A phenylalanine on a strand near the N terminus lay at the heart of this site, ringed by small polar and aliphatic side chains, with acidic residues farther out. The target was an SseB N-terminal domain-containing protein from Actinomycetes, possibly just one domain of it, and the binder was a nanobody. Every structure and outcome here was predicted by a model, and none was tested experimentally.

Target: MSYSVFVQRFAHGDAAPMDDALAQELLAPYVVRSEPEFGFVRIAASDGGRADVYASPGSLMVSRFSWGGILDVLAGLVERLDAVLLLQEGVAVLATAGQRAHLPPELQPDAVVVDLTGAAVRAVIEGL

Starting nanobody: QVQLVESGGGLVQPRGSLRLSCAASGFTFRFLPMSWYRQAPGKEREMVSTIYFNPDFTNYSDSVKGRFTISRDNAKNTVYLHMNSLKPEDTAVYYCNAERRRGSPWGQGTQVTVSS

Backbone model:
């Protein structure tokens, strides 16, 4: 079973809308395959890494992803969308300490704050 | 205390259907992935399906794709597995579990038996 992570915005202790049109725009330069009827794109980073991205209103699921350039793409999405990266194990990766208070109470204890880069994201996942 | 209670199993004929339920108590799982696993006699426990916090996102093992559907009701703290087109190889004890860093205890499971 492949590992999945989520680009998800939170506000006031709950899931919050994300700019879905901006999310599509930010992904567009990386898209190598698209199945719009399923909310699906496959992306490729300049280092040849790949990921499968599934969109639903307000949320992206990213699966079957390579390390490296893909994680840098995800870090950029999180920053531009005012989102967090929610790891499959229920750990939210935050760019700033202030974001913790916006998370649902269930997610706050295990959340981690990092300088949000692909390398930092990898380090968090590998340390789980 | 954290508890997961599976129910809805039983004896069913091939091509039959069942709906399993998993009730959680002692914790709230609305933003956690929830999975169904199964274990047949003499085999390792295997993942069957996962549903994420956004229920539009799901995963299925190849052996059950198209036949099983996972769903969740966060208000009831409950996860379901709708099983259709059942086959003898689906015979197993079915367990649910939360996919979280600290883990969660296993319940007793619910037996599904598909007779030929």
């Amino acid at each position: 079973m492949s590992y999945s992570v989520f680009v998800q915005r939170f506000a006031h202790g709950d899931a919050a809308p994300m700019d879905d049109a901006l999310a599509q725009e930010l992904l567009a330069p990386y898209v190598v395959r698209s199945e719009p009827e399923f909310g699906f794109v496959r992306i490729a980073a300049s280092d040849g890494g790949r990921a499968d991205v599934y969109a639903s209103p307000g949320s992206l699921m990213v699966s079957r992803f390579s390390w490296g350039g893909i994680l840098d793409v995800l870090a950029g999405l999180v920053e531009r969308l005012d989102a967090v990266l929610l790891l499959q194990e229920g750990v939210a990766v935050l760019a700033t300490a202030g974001q913790r208070a916006h998370l649902p109470p269930e997610l706050q204890p295990d959340a981690v704050v990092v300088d949000l880069t692909g390398a930092a994201v990898r380090a968090v996942i590998e340390g789980l | 205390q954290v508890q997961l209670v599976e129910s809805g199993g039983g004896l069913v004929q091939p091509r039959g259907s069942l709906r399993l339920s998993c009730a959680a108590s002692g914790f709230t799982f609305r933003f956690l992935p929830m999975s169904w696993y199964r274990q047949a006699p003499g085999k390792e426990r295997e993942m069957v399906s996962t549903i994420y916090f956004n229920p539009d996102f799901t995963n299925y093992s190849d052996s059950v794709k198209g036949r099983f559907t996972i769903s969740r009701d966060n208000a009831k703290n409950t996860v379901y597995l709708h099983m259709n087109s059942l086959k003898p190889e689906d015979t197993a004890v079915y367990y649910c579990n939360a996919e979280r860093r600290r883990g969660s205890p296993w319940g007793q499971g619910t037996q599904v038996t598909v007779s030929s």

Both chains are numbered sequentially, without an antibody scheme. At the start, the nanobody's CDR2 gathered Tyr52, Phe53 and Phe57 around that phenylalanine, target Phe6. In CDR1, Phe31 lay against target Phe10, Pro104, Glu106 and Leu107, and Arg30 formed salt bridges with target Asp14 and Glu106. CDR3 ran past target Glu89 and Leu128.

The first variant, F53V in CDR2, underperformed the starting design by a wide margin in silico. Phe53 had covered target Phe6, Gln8 and Leu86, and with valine the model could not place the nanobody reliably. A short, branched side chain probably could not span that largely nonpolar surface.

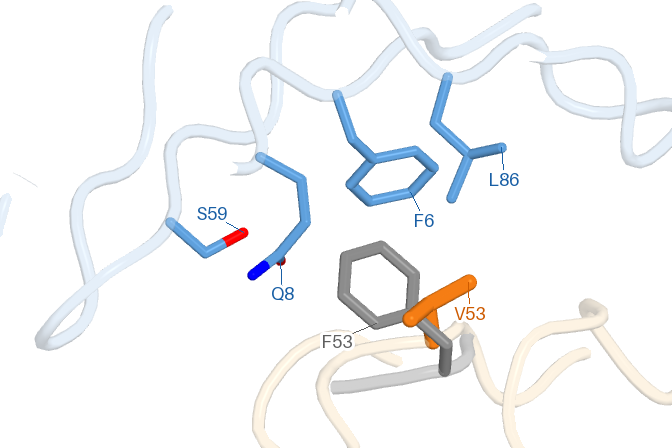
F53V beside target Phe6, Gln8 and Leu86, with the old side chain in gray, the new one in orange and target residues in blue. Each close-up shows one of several predicted models, with close polar atoms joined by dashes; the text counts only contacts that most of the models share.

F57Y, also in CDR2, was computed to be unfavorable. Phe57 had nestled among target Phe6, Tyr54, Ala55, Ser56, Ser59, Leu60 and Met61. Tyrosine kept the Phe6, Tyr54 and Met61 packing and made hydrogen bonds to Ser56 and to the backbone of Tyr54, Ser56 and Ser59, but the nanobody's Asp56 lost its hold on Ser56. The new bonds apparently did not pay for burying a hydroxyl and dislodging a neighbor.

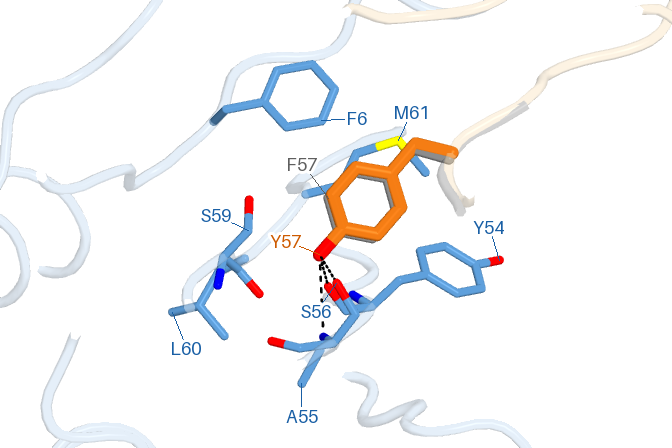
F57Y with target Phe6, Tyr54, Ser56, Ser59 and Met61.

In CDR1, F31E was expected to hurt badly. The ring's contacts with target Phe10, Pro104, Glu106 and Leu107 gave way to a complex too uncertain to interpret. A carboxylate would be a poor match for a greasy patch that already held a glutamate.

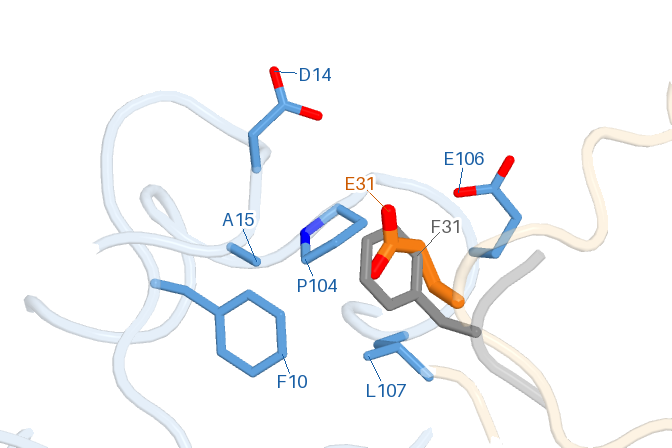
F31E near target Phe10, Pro104, Glu106 and Leu107.

F31Y/D56Y/F57L/E99Q, spread over all three CDRs, underperformed the starting design in silico. Tyr31 kept the phenylalanine's partners and added hydrogen bonds to target Asp14, Ala15 and Glu106. However, Leu57 reached only Phe6 and Met61, Tyr56 gave up the bond to Ser56, and Gln99 made no lasting contact. The nanobody shifted, and its Arg30 lost the salt bridge to Glu106. Thinner CDR2 packing was a plausible cause, though no substitution could be singled out.

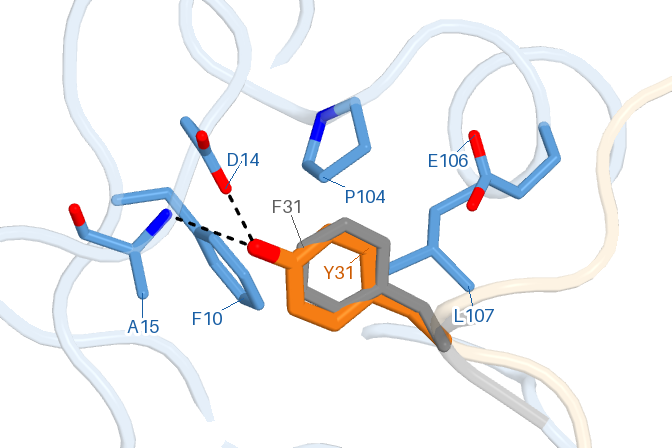
F31Y with target Phe10, Asp14, Ala15, Pro104, Glu106 and Leu107.

R100G in CDR3 was computed to be favorable and became the best design so far. The arginine had only grazed target Glu89, and glycine likewise just brushed Gln88 and Glu89. Elsewhere in the nanobody, Leu32 settled against Glu89 and Glu99 against target Met1, while Arg101 left Leu128. Removing a long side chain that did little may have let the loops sit closer.

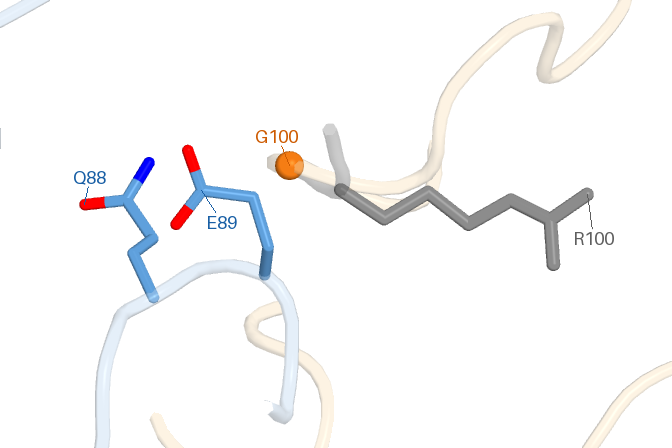
R100G beside target Gln88 and Glu89.

On that background, R30L/P33T/E99M/G100S in CDR1 and CDR3 was expected to hurt. Leu30 gave up the salt bridges to target Asp14 and Glu106. Thr33, which unlike proline has an amide hydrogen, gained a backbone hydrogen bond with Gln88. Met99 moved from Met1 to Gln88, and Ser100 hardly met the target. The lost charge pairing may have outweighed the gains, but it was not tested alone.

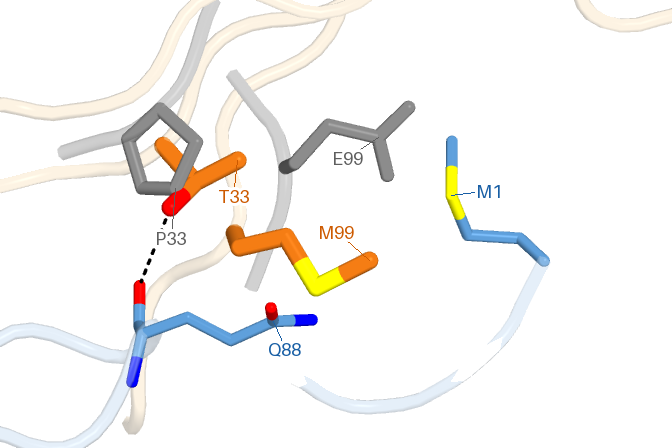
E99M and P33T with target Met1 and Gln88.

F53W in CDR2 strongly outperformed the R100G design in silico and was carried forward. Tryptophan met the same target residues as phenylalanine, namely Phe6, Gln8 and Leu86. The nanobody's Asn54 gained a hydrogen bond to Ser59, and its Phe31 lost touch with Phe10. The broader indole probably covered the same surface more completely, consistent with the poor showing of valine.

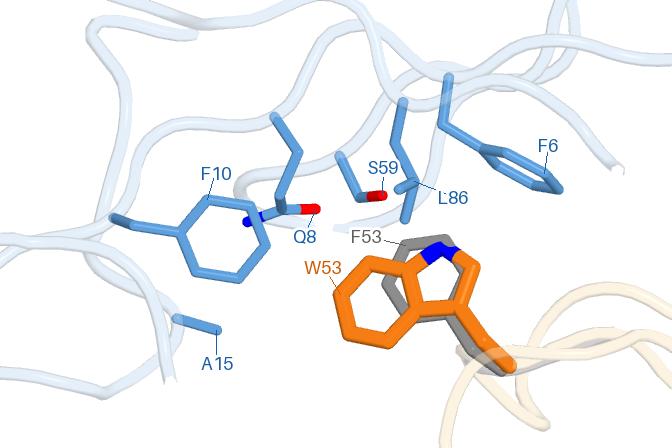
F53W with target Phe6, Gln8, Phe10 and Leu86.

The CDR1 substitution L32H was computed to be unfavorable. Histidine rested on target Glu89 just as leucine had. The nanobody's Arg101 gained contacts with Glu89 and Ile125, while Asn54 lost Ser59 and Phe57 lost Leu60. This mixed exchange did not clearly explain the outcome.

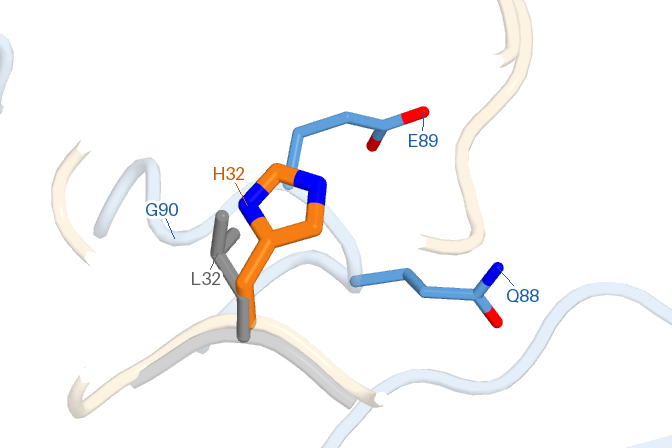
L32H beside target Gln88, Glu89 and Gly90.

R101Y in CDR3 fell far short of the best design so far in silico. Arg101 had by then no persistent partner on the target, yet replacing it left the model without a dependable binding mode. The contacts offered no explanation.

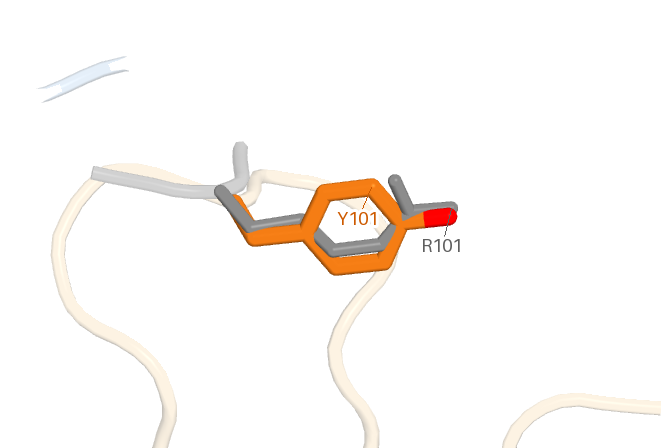
R101Y, with no target residue near enough to be drawn.

T50I, at the start of CDR2, was expected to hurt considerably. Threonine had lain against target Met1, whereas isoleucine scarcely reached it. The nanobody changed position, and its Leu32 came away from Glu89. The extra bulk, or the missing hydroxyl, may have disturbed how this face was seated.

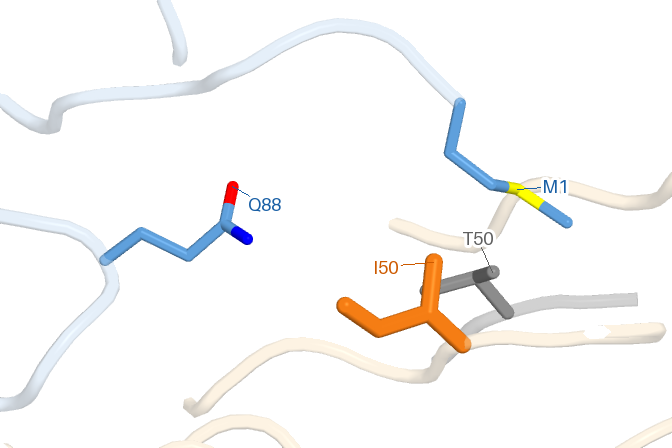
T50I near target Met1 and Gln88.

T28I/P33N/D56L/F57Y, across CDR1 and CDR2, was computed to be highly unfavorable. Residue 28 moved from target Glu106 to Gly90, and Asn33 stayed against Gln88. Leu56 could not reproduce the aspartate's hydrogen bond to Ser56, while Tyr57 again traded packing for hydrogen bonds. The earlier F57Y result made the tyrosine a suspect, although the other substitutions may have contributed.

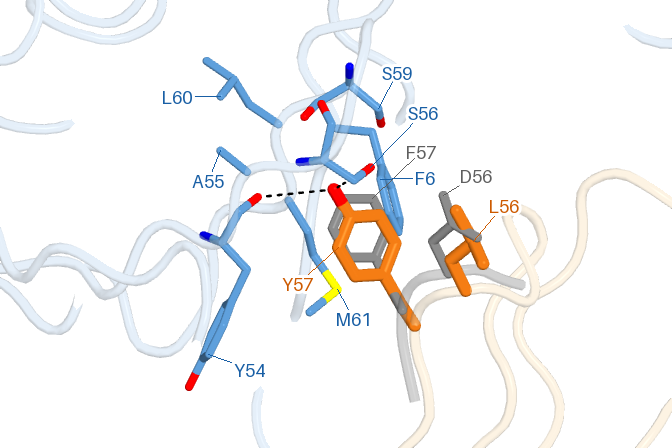
F57Y and D56L with target Phe6, Tyr54, Ser56, Ser59 and Met61.

With W53A in CDR2, the design underperformed severely in silico. The indole's contacts with target Phe6, Gln8 and Leu86 were removed, and no trustworthy complex emerged. Taken with valine and phenylalanine, this suggested that the position needed a broad aromatic surface.

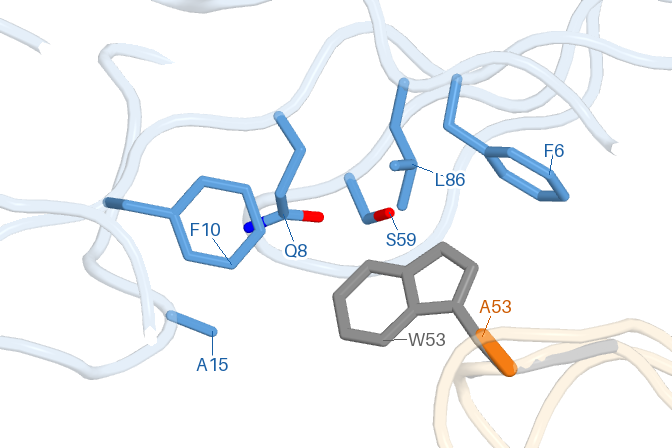
W53A with target Phe6, Gln8 and Leu86.

N54Q/D56Y/F57V/G100L, in CDR2 and CDR3, was expected to hurt greatly. It replaced the residues that hydrogen bonded to target Ser59 and Ser56, shrank the ring beside Phe6, and added bulk near Gln88 and Glu89. The placement became unreliable, so the new contacts could not be read or the loss apportioned.

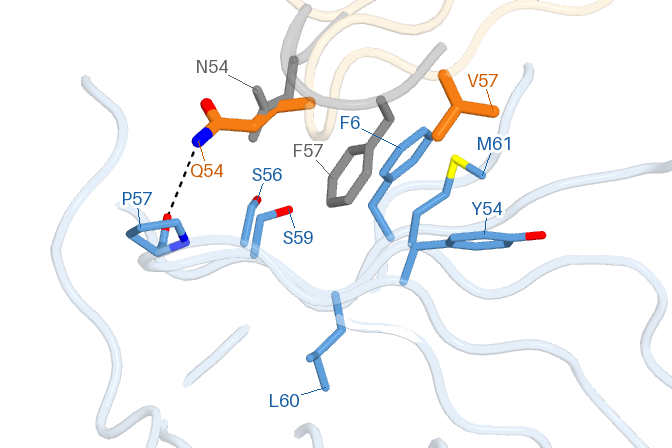
F57V and N54Q near target Phe6, Tyr54, Ser56, Ser59 and Met61.

F57Y alone, now in the design carrying Gly100 and Trp53, was computed to be strongly unfavorable. Tyrosine again made hydrogen bonds around target Tyr54, Ser56 and Ser59, gave up packing against Ala55 and Leu60, and cost the nanobody's Asp56 its contact with Ser56. Seeing this in two backgrounds strengthened the inference that the pocket suited an unsubstituted ring.

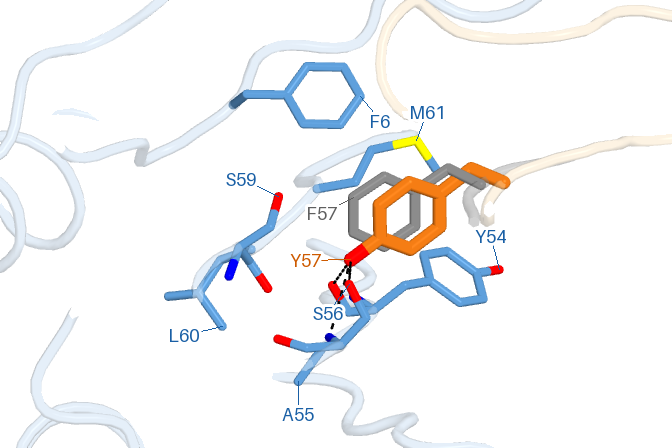
F57Y with target Tyr54, Ala55, Ser56, Ser59 and Leu60.

L32H/P33A/G100Q/R101Y, in CDR1 and CDR3, outperformed the best design so far in silico and replaced it. Where Arg101 had been idle, Tyr101 lay among target Met1, Tyr3, Trp67, Ile125 and Glu126, and its backbone bonded to Glu89. Ala33 added a backbone hydrogen bond with Gln88, and His32 and Gln100 both leaned on Glu89. The nanobody's Tyr52 also gained a bond to Ser4 and its Arg102 one to the Glu126 backbone, while Thr50 and Glu99 left Met1 and Asn54 left Ser59.

L32H and R101Y had each been unfavorable alone, so the gain seemed to depend on the combination. The changes at 33 and 100 may have let CDR3 present the tyrosine to a nonpolar patch, but no variant isolated that effect.

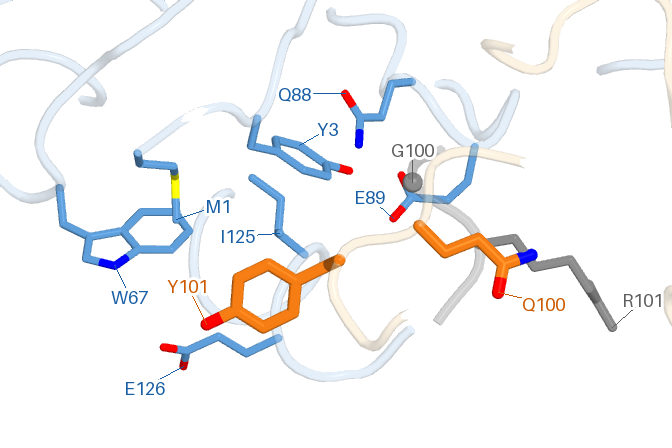
R101Y and G100Q with target Met1, Tyr3, Trp67, Glu89, Ile125 and Glu126.

From this new design, D56P in CDR2 was expected to hurt. Aspartate had hydrogen bonded to target Ser56, whereas proline made no stable contact, and the neighboring Phe57 lost target Ala55. Proline lacks a polar side chain and may also have strained the turn.

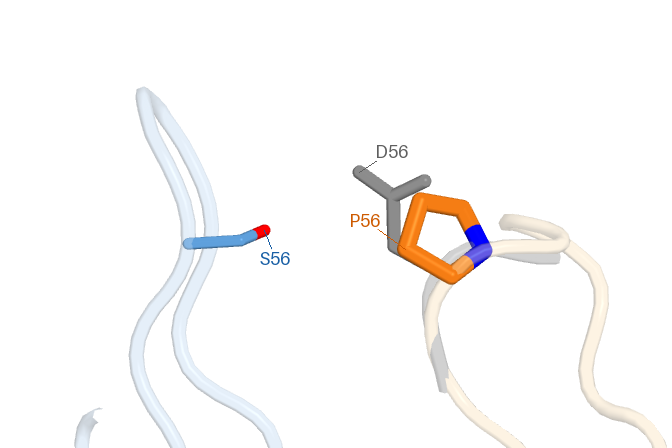
D56P beside target Ser56.

F31L in CDR1 underperformed markedly in silico. Phe31 had been lying against target Pro104, Glu106 and Leu107, and leucine yielded no credible docked arrangement. Since leucine is also nonpolar, the patch seemed to need the size and flatness of a ring as well.

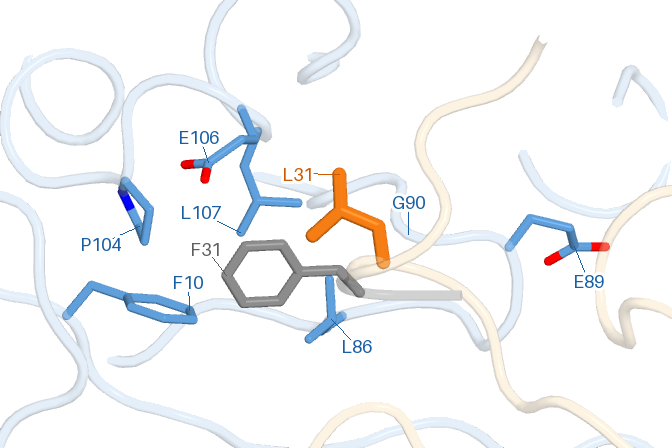
F31L near target Pro104, Glu106 and Leu107.

A33F, also in CDR1, was computed to be very unfavorable. Phenylalanine kept alanine's packing and backbone bond with target Gln88, but the nanobody's Tyr101 lost Trp67 and Ile125, and its Arg102 lost Glu126. The large ring probably crowded CDR3 away from its patch.

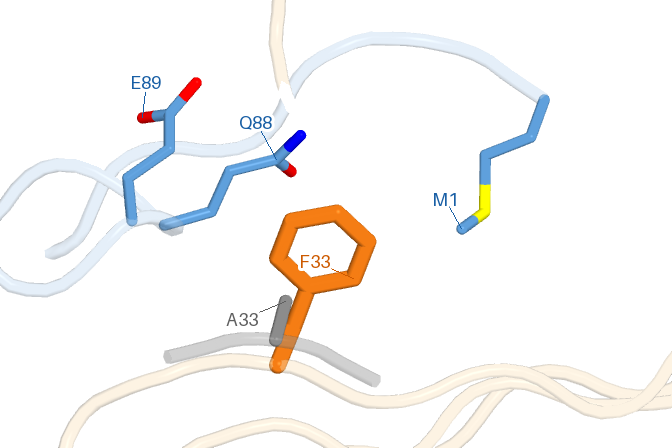
A33F with target Met1, Gln88 and Glu89.

The best design overall therefore carried L32H/P33A/F53W/R100Q/R101Y relative to the start. It far outperformed the starting nanobody in silico, and its interface was predicted with confidence.

Final nanobody: QVQLVESGGGLVQPRGSLRLSCAASGFTFRFHAMSWYRQAPGKEREMVSTIYWNPDFTNYSDSVKGRFTISRDNAKNTVYLHMNSLKPEDTAVYYCNAEQYRGSPWGQGTQVTVSS

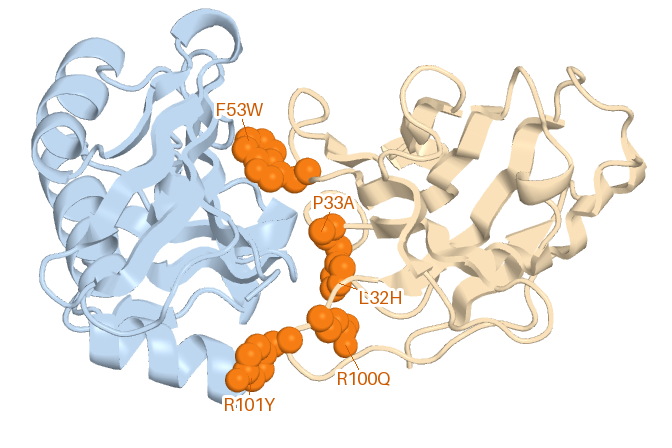
The whole final complex, with the target in pale blue, the nanobody in pale orange and side chains that differ from the start as orange spheres.

For this target, the predictions favored an aromatic cluster around Phe6. Nanobody position 53 did best as tryptophan over target Phe6, Gln8 and Leu86, and position 57 as phenylalanine between Phe6 and Met61, with Tyr52 alongside. Position 31 called for a ring against target Pro104 and Leu107. At the rim, the best design kept Asp56 bonded to target Ser56 and Arg30 paired with Glu106. Tyr101 added a further anchor at target Tyr3, Trp67 and Ile125, but only in the company of His32, Ala33 and Gln100.

The predictions disfavored small side chains at 53, glutamate or leucine at 31, a hydroxyl on the ring at 57, proline at 56, isoleucine at 50 and a bulky ring at 33. They rewarded well-fitted aromatic packing more consistently than extra hydrogen bonds, and suggested that substitutions in CDR1 and CDR3 should be judged together.